Fitting a nanobody to a strand and helix of universal stress protein F

The chosen site on universal stress protein F from Alphaproteobacteria poses a problem of mixed chemistry. A strand offers backbone groups that need precisely placed hydrogen-bond partners, and its acidic side chains lie close to an arginine-rich helix, with hydrophobic residues scattered among the charges. A binder has to reconcile all of these over a small area.

Target sequence: MYKKILVPMALDHGISPHTLEIAKALSAEGAEIVALHVYEMPQGSVSAYLDKDVVAEGFRAARTLLREKVSGLEGVQAEIVKGHTARTVIDFATQNKFDCIVIGSHEPGVSDYFLGSTASRVVRHAPCAVHVHRGL

Starting nanobody (VHH) sequence: QVQLVESGGGLVQPGGRLRLSCAASGFTFTRFEMQWYRQSPGTERELVAAIGGYSGSTDYGDSVKGRFTISRDNAKTTVYLEMNSLKPEDTATYYCSAFNGAGEYWGRGTQVTVSS

The predicted pose of the binder on its target:
């Protein structure tokens, strides 16, 4: 199966256990699994009012939560980056030569009856196989 | 077996510079986030800096931002902390650590003292 699997993680609700379980099921023996959280910076007029310390604390909190989600999972490492979620996932997979992306179909704050915009963009533009989990 | 060995600590005057190194062995270095922590007597251990294995993404404690730089050399399996504009408040034991899903590992620390 796959030797290097990228698992984008949304940390704002509890869907992450299923995508990591799927990644382990799709993985070859000794495979690398990277749980990636993309921390999106506030945009537009909202960003003009935010204290740099508040933004730094949010990033640190997300890093801590991601570490908790991967703790105890052999073969899984946590990575956190700043950026636009879909673009960053695609670039990360390309630059680091991942052979599979396991992503959830749901996107918070957007209509649930369609494939979320992140998953849609990843499916269209990924440099590798994409497994989309549409389950509960 | 996992080993993390810090070096480069010492005594330096305020405004001075130091470079800490942490040599890592016994694990696949790129599969771990690397960090520097510090602790002074009577205080809690605090994060100084962190750097991702794949991403190279960095995070810094508020008190060192702009003065310290974390970096890693994956070929040498070594993480560095470049410390500039050192202050007496930076006096502490500095610890290297490594984290992934398999666990978290710590070095024994190196002392940094900033004093006139």
């Amino acid at each position: 199966m796959y030797k290097k699997i990228l698992v984008p993680m949304a940390l704002d609700h509890g869907i992450s256990p299923h995508t990591l379980e799927i990644a382990k099921a799709l993985s070859a023996e000794g495979a690398e699994i990277v749980a990636l959280h993309v921390y999106e910076m506030p945009q537009g007029s909202v960003s003009a009012y935010l204290d740099k310390d508040v933004v730094a604390e949010g990033f640190r909190a997300a890093r801590t939560l991601l570490r908790e989600k991967v703790s105890g999972l052999e073969g899984v490492q946590a990575e956190i980056v700043k950026g636009h979620t879909a673009r960053t996932v695609i670039d990360f997979a390309t630059q680091n030569k991942f052979d599979c992306i396991v992503i959830g179909s749901h996107e918070p704050g957007v209509s649930d009856y369609f494939l979320g915009s992140t998953a849609s963009r990843v499916v269209r533009h990924a440099p590798c196989a994409v497994h989309v989990h549409r389950g509960l | 077996q996992v080993q993390l060995v810090e070096s480069g600590g010492g005594l330096v005057q305020p405004g001075g510079r130091l470079r800490l190194s942490c040599a890592a062995s016994g694990f696949t270095f790129t599969r771990f986030e690397m960090q520097w922590y510090r602790q002074s007597p009577g205080t809690e251990r605090e994060l100084v800096a962190a750097i991702g294995g794949y991403s190279g993404s960095t995070d810094y404690g508020d008190s060192v931002k702009g003065r310290f730089t974390i970096s890693r050399d994956n070929a040498k399996t070594t993480v560095y902390l470049e410390m500039n504009s050192l202050k007496p408040e930076d006096t502490a034991t500095y610890y290297c650590s490594a984290f992934n899903g398999a666990g978290e590992y710590w070095g024994r620390g190196t002392q940094v003292t900033v004093s006139s």

The structures and outcomes described here are a structural model's predictions, and none was verified by experiment. Residues are numbered sequentially along each chain, without an antibody numbering scheme.

In the starting model, the binder's CDR2 ran along target E79 and I80, while CDR1 reached E32 and Q77. CDR3 met the target loop around G72 and L73. Binder E33, D59, D62 and E104 formed salt bridges with the target's helical arginines, R60, R63 and R67.

When introduced into CDR2, G53->K was predicted to impair binding severely. The glycine had hydrogen-bonded through its backbone to target E79, whereas the mutant could not be placed on the target with confidence. A lysine near a glutamate looks attractive, but the backbone's close approach may leave no room for a side chain, or require a conformation that favors glycine. The starting design was kept.

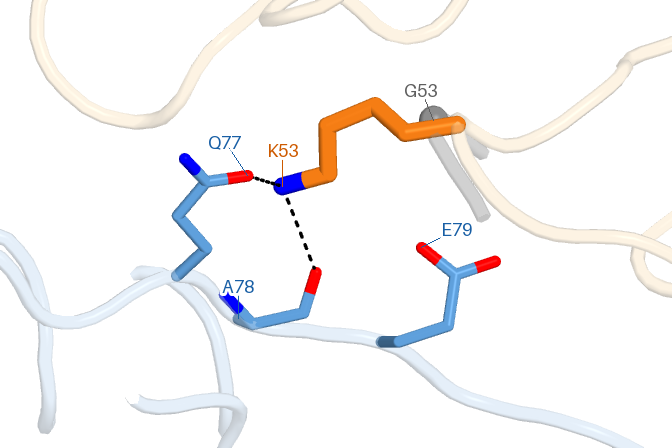
Binder G53->K near target Q77, A78 and E79, with the old side chain in gray, the new one in orange and target residues in blue. In every panel, a dashed line is a polar contact in that particular model; the discussion ignores those that don't recur across predictions.

The binder with R31->T, in CDR1, was expected to bind less avidly than the starting design. The arginine had lain against target E32 and formed a salt bridge with it, while threonine only grazed Q77. Binder T30 also lost its backbone hydrogen bond to target Q77. A new contact between binder A102 and target E74 apparently did not make up for the shorter reach, and R31 stayed.

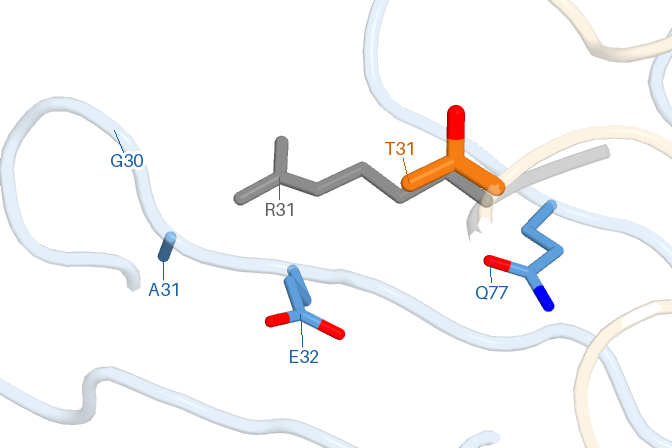
Binder R31->T with target G30, A31, E32 and Q77.

Back in CDR2, the computed outcome of S55->D was strongly negative for binding. Serine had hydrogen-bonded to target E79 through both backbone and side chain, and with aspartate no reliable pose emerged. The likely reason is that a hydroxyl able to donate a hydrogen bond became a carboxylate, facing another carboxylate. The serine was retained.

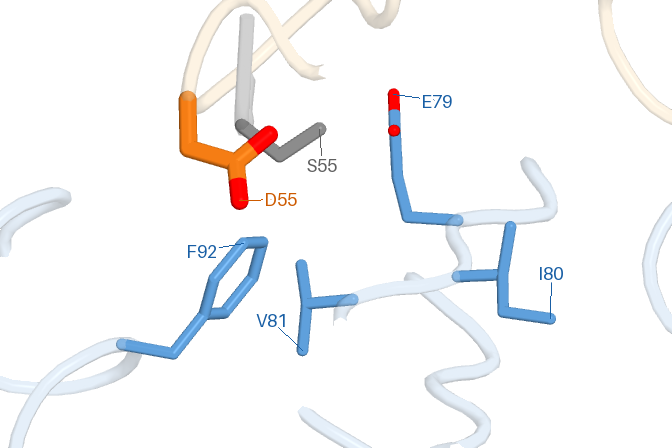
Binder S55->D with target E79, I80, V81 and F92.

In the G52->F mutant, also in CDR2, the modelled association was stronger than in the starting design. Glycine had scarcely reached target E79. The phenyl ring lay against A78, E79 and I80 on the target strand and R63 on the helix, suggesting that it filled a vacant space between the two. Binder K65 came near target R60, a pairing of like charges, but the mutant still became the best design so far.

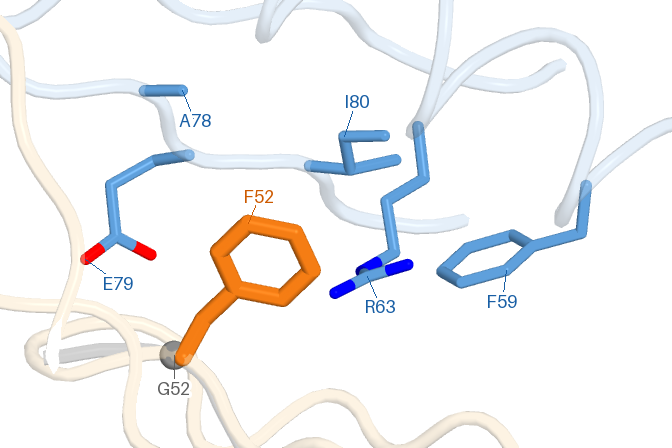
Binder G52->F with target F59, R63, A78, E79 and I80.

N100->Q, in CDR3, was likely detrimental to binding relative to that F52 design. Glutamine kept the asparagine's contact with target Q77 and added G75. However, the backbone hydrogen bond to target L73 passed from binder G101 to A102, which also met target E74. The extra methylene seems to have nudged the loop into a less favorable alignment, and the mutation was dropped.

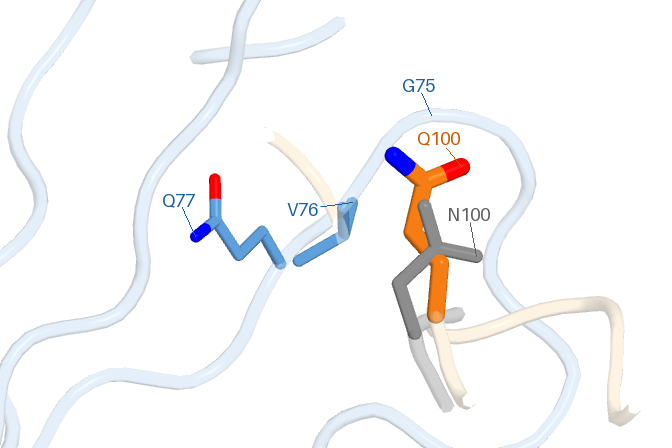
Binder N100->Q with target G75, V76 and Q77.

Predicted affinity after F52->L, at the newly filled CDR2 position, was sharply reduced. Leucine still touched target R63 and E79 but missed A78 and I80. Elsewhere, binder Y54 lost its packing with target E32, and binder F99 left target V70. Hydrophobicity alone was evidently insufficient, and a broad, flat ring probably spans this gap better than a branched chain. F52 remained.

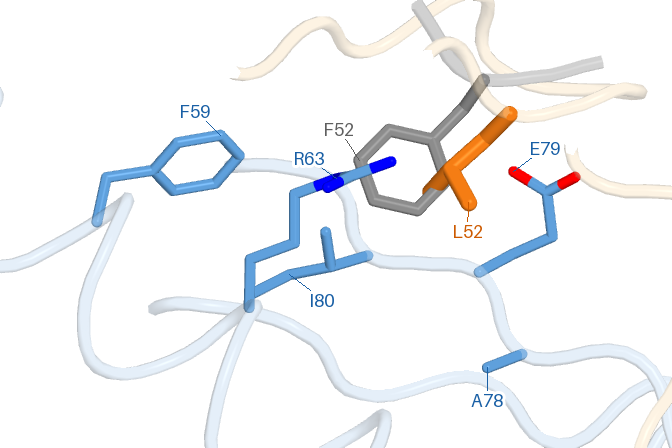
Binder F52->L with target F59, R63, A78, E79 and I80.

Introducing R31->L into CDR1 was predicted to weaken binding. Leucine preserved the contact with target E32 but could not form the salt bridge, and binder Y54 no longer rested against E32 either. Together with the threonine result, this suggested that arginine's length, its charge or both suited this acidic edge of the site. Arginine was kept again.

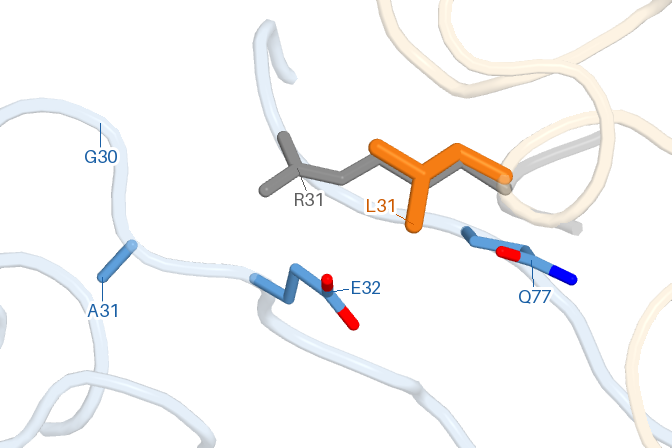
Binder R31->L with target G30, A31, E32 and Q77.

With G101->W in CDR3, the nanobody was expected to bind far less avidly than the best design so far. Glycine had made backbone-to-backbone hydrogen bonds with target G72, L73 and V76, of which only the G72 bond survived. The indole spread over target L73, E74 and G75, while binder N100 lost target Q77. Despite new contacts from binder Q35 and A50 to the helix, the bulk appeared to pry apart a close backbone pairing, so G101 stayed.

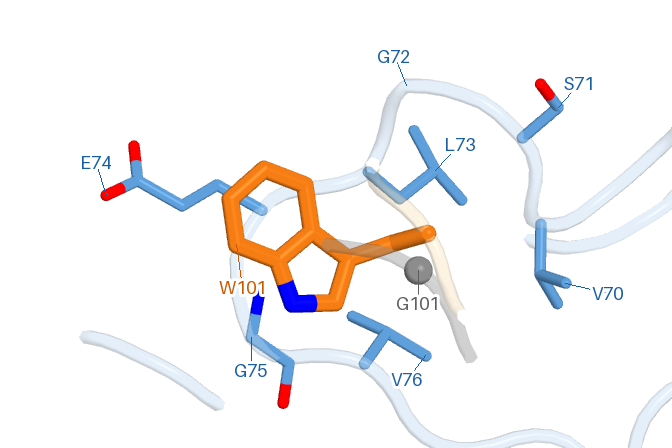
Binder G101->W with the target segment from V70 to V76.

The calculation for Y54->I, in CDR2, came out positive for binding. Tyrosine had hydrogen-bonded to target K4 and E32 and touched a wide surface extending to Q77. Isoleucine gave those up, keeping V34, E79, F92 and N96 on the target, along with the backbone bond to E79. Binder R31 also lost its salt bridge to target E32. These losses do not explain a gain, although a compact hydrophobe may sit more comfortably against V34 and F92. The design carrying G52->F + Y54->I became the best design so far.

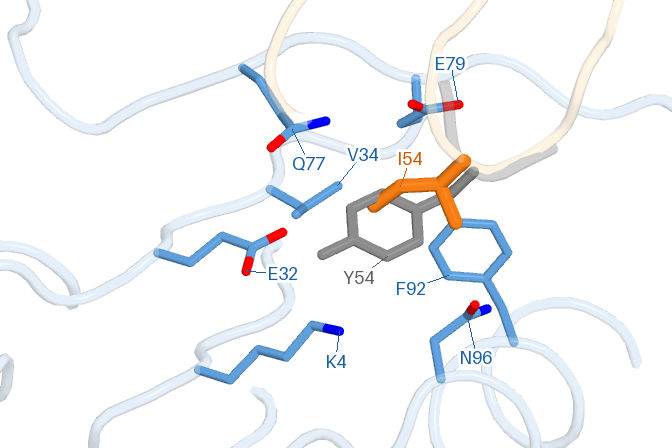
Binder Y54->I with target K4, E32, V34, Q77, E79, F92 and N96.

In the CDR3 mutant A102->V, the modelled interaction was weaker than in that design. Alanine had only brushed target L73 and E74, while valine pressed against both and G72 as well. Meanwhile, binder G101 lost its backbone bonds to target L73 and V76, and binder N100 lost Q77. As with tryptophan next door, added bulk seemed to cost more in backbone pairing than it earned in surface, and alanine was retained.

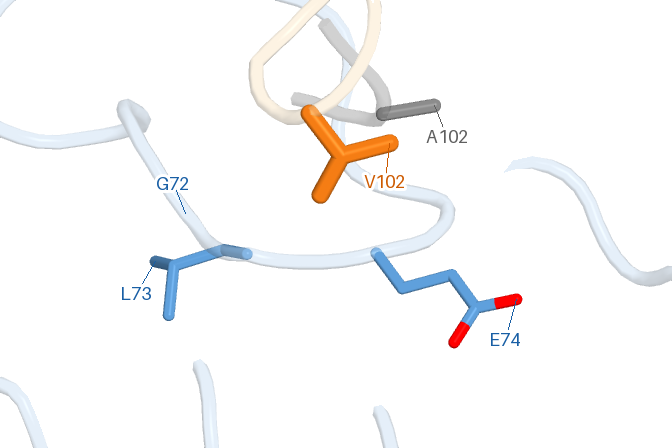
Binder A102->V with target G72, L73 and E74.

D59->N, at the end of CDR2, was likely neutral for binding. The amide gave up the salt bridge to target R60 but stayed against target F59 and R60 and reached R63. Binder Q35 gained hydrogen bonds to target R63 and R67. Either the salt bridge contributed little or the new contacts offset its loss. With no clear advantage, the mutation was not carried forward.

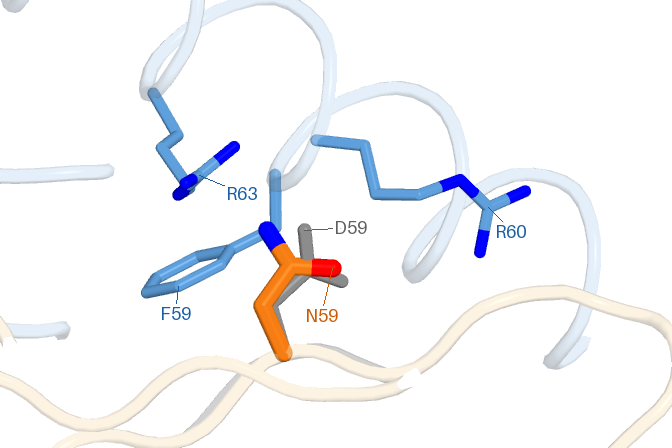
Binder D59->N with target F59, R60 and R63.

After F99->D in CDR3, predicted affinity fell steeply. The ring had covered target R67 and V70, and aspartate replaced this with a salt bridge to R67. Binder N100 lost target Q77 and binder G101 lost its bond to L73, while several CDR2 contacts shifted. R67 already had acidic partners in binder E33 and E104, so another was probably a poor exchange for nonpolar packing. F99 was kept.

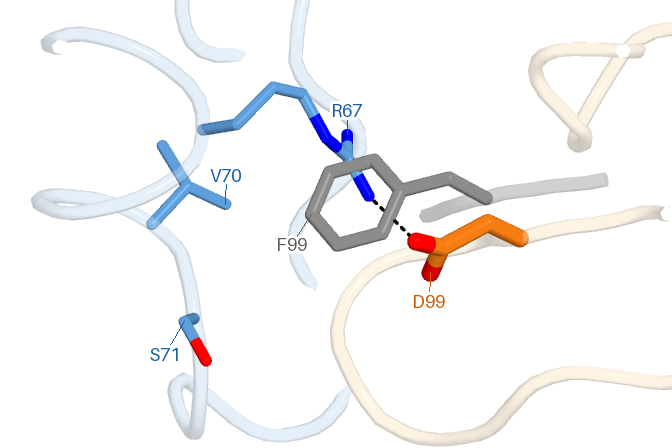
Binder F99->D with target R67, V70 and S71.

When placed in CDR3, N100->L was predicted to impair binding greatly. Leucine abandoned target Q77 and made only glancing contact with V76. The backbone bonds from binder G101 to target L73 and V76 disappeared, as did that from binder T30 to Q77. Binder R31 regained its salt bridge to target E32 and touched Q77, without rescuing the mutant. Since glutamine had also fared worse, both the length and the polarity of asparagine may help set this loop, and it stayed.

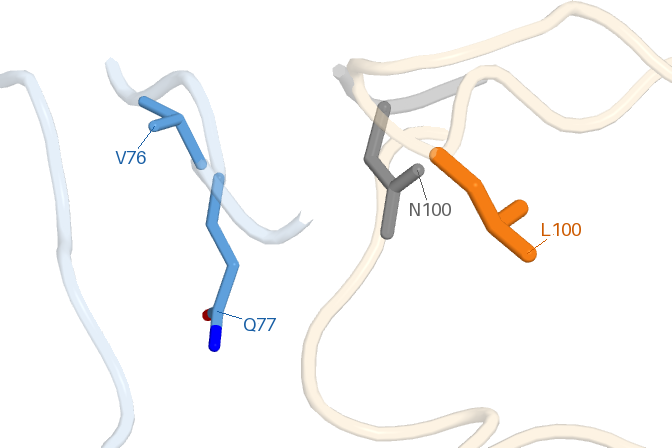
Binder N100->L with target V76 and Q77.

The binder with D59->E in CDR2 was expected to bind about as avidly as the best design so far. Glutamate kept the contact and salt bridge with target R60 but lost touch with target F59. Alongside the asparagine result, this pointed to a position tolerant of modest changes in length or charge. Aspartate remained in place.

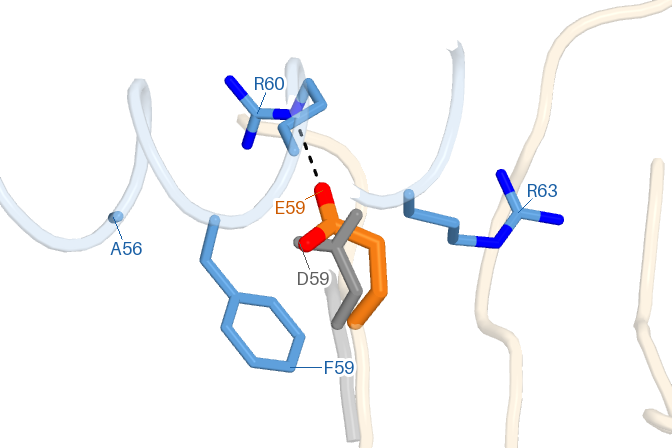
Binder D59->E with target A56, F59, R60 and R63.

The computed effect of I54->L, in CDR2, was essentially flat. Leucine held the backbone bond to target E79 and the contacts with E79 and F92, while letting go of V34 and N96. A medium-sized aliphatic group against F92 may therefore be sufficient, whatever its branching. Isoleucine was kept.

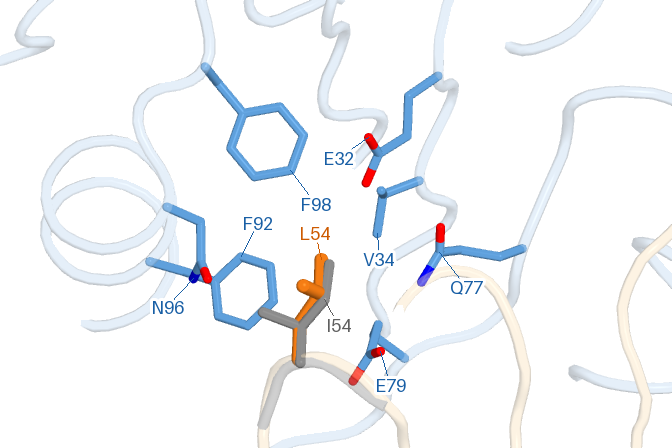
Binder I54->L with target E32, V34, Q77, E79, F92, N96 and F98.

In the CDR2 mutant F52->Y, modelled binding was about as strong as in the best design so far. Tyrosine stayed against target A78, E79 and I80 but lost R63, and binder R31 picked up target Q77. Leucine had done the reverse, keeping R63 while losing A78 and I80, so an aromatic ring lying along the strand appeared to be the important feature. Phenylalanine was retained.

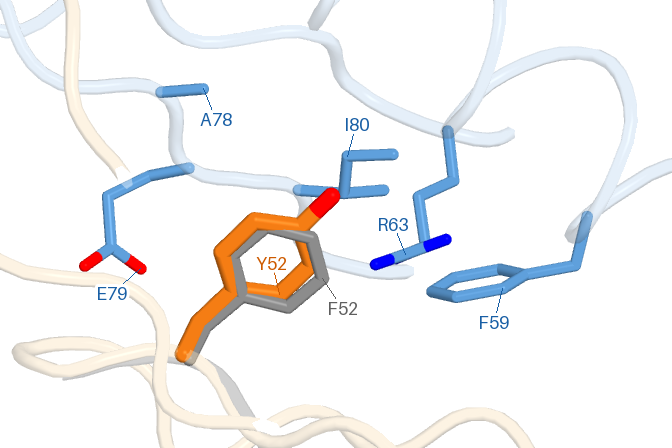
Binder F52->Y with target F59, R63, A78, E79 and I80.

The best design overall was G52->F + Y54->I. It was predicted to bind far better than the starting nanobody, with a confidently modelled interface, and each mutation had brought a gain when introduced.

Final sequence: QVQLVESGGGLVQPGGRLRLSCAASGFTFTRFEMQWYRQSPGTERELVAAIFGISGSTDYGDSVKGRFTISRDNAKTTVYLEMNSLKPEDTATYYCSAFNGAGEYWGRGTQVTVSS

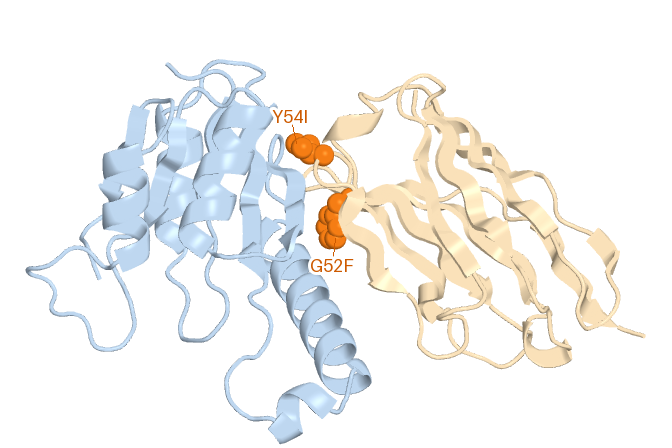
The whole final complex, with the target in pale blue, the binder in pale orange and the side chains that differ from the start as orange spheres.

For this target, the predictions favor a CDR2 that follows the strand closely. That means an aromatic ring at binder position 52 against target A78 to I80, glycine at 53, isoleucine or leucine at 54 against target F92, and serine at 55 to hydrogen-bond with target E79. In CDR3 they favor F99 over target R67 and V70, followed by the compact N100, G101 and A102, which let the backbone pair with target G72, L73 and V76.

Arginine was preferred at binder position 31, although its salt bridge was absent from the final model. Binder position 59 accepted aspartate, glutamate or asparagine, and the other acidic residues facing the target's arginines went untested. The predictions argue against adding bulk where the backbones meet, placing an acid beside target E79, or trading either aromatic anchor for a smaller side chain, even one that gains a salt bridge.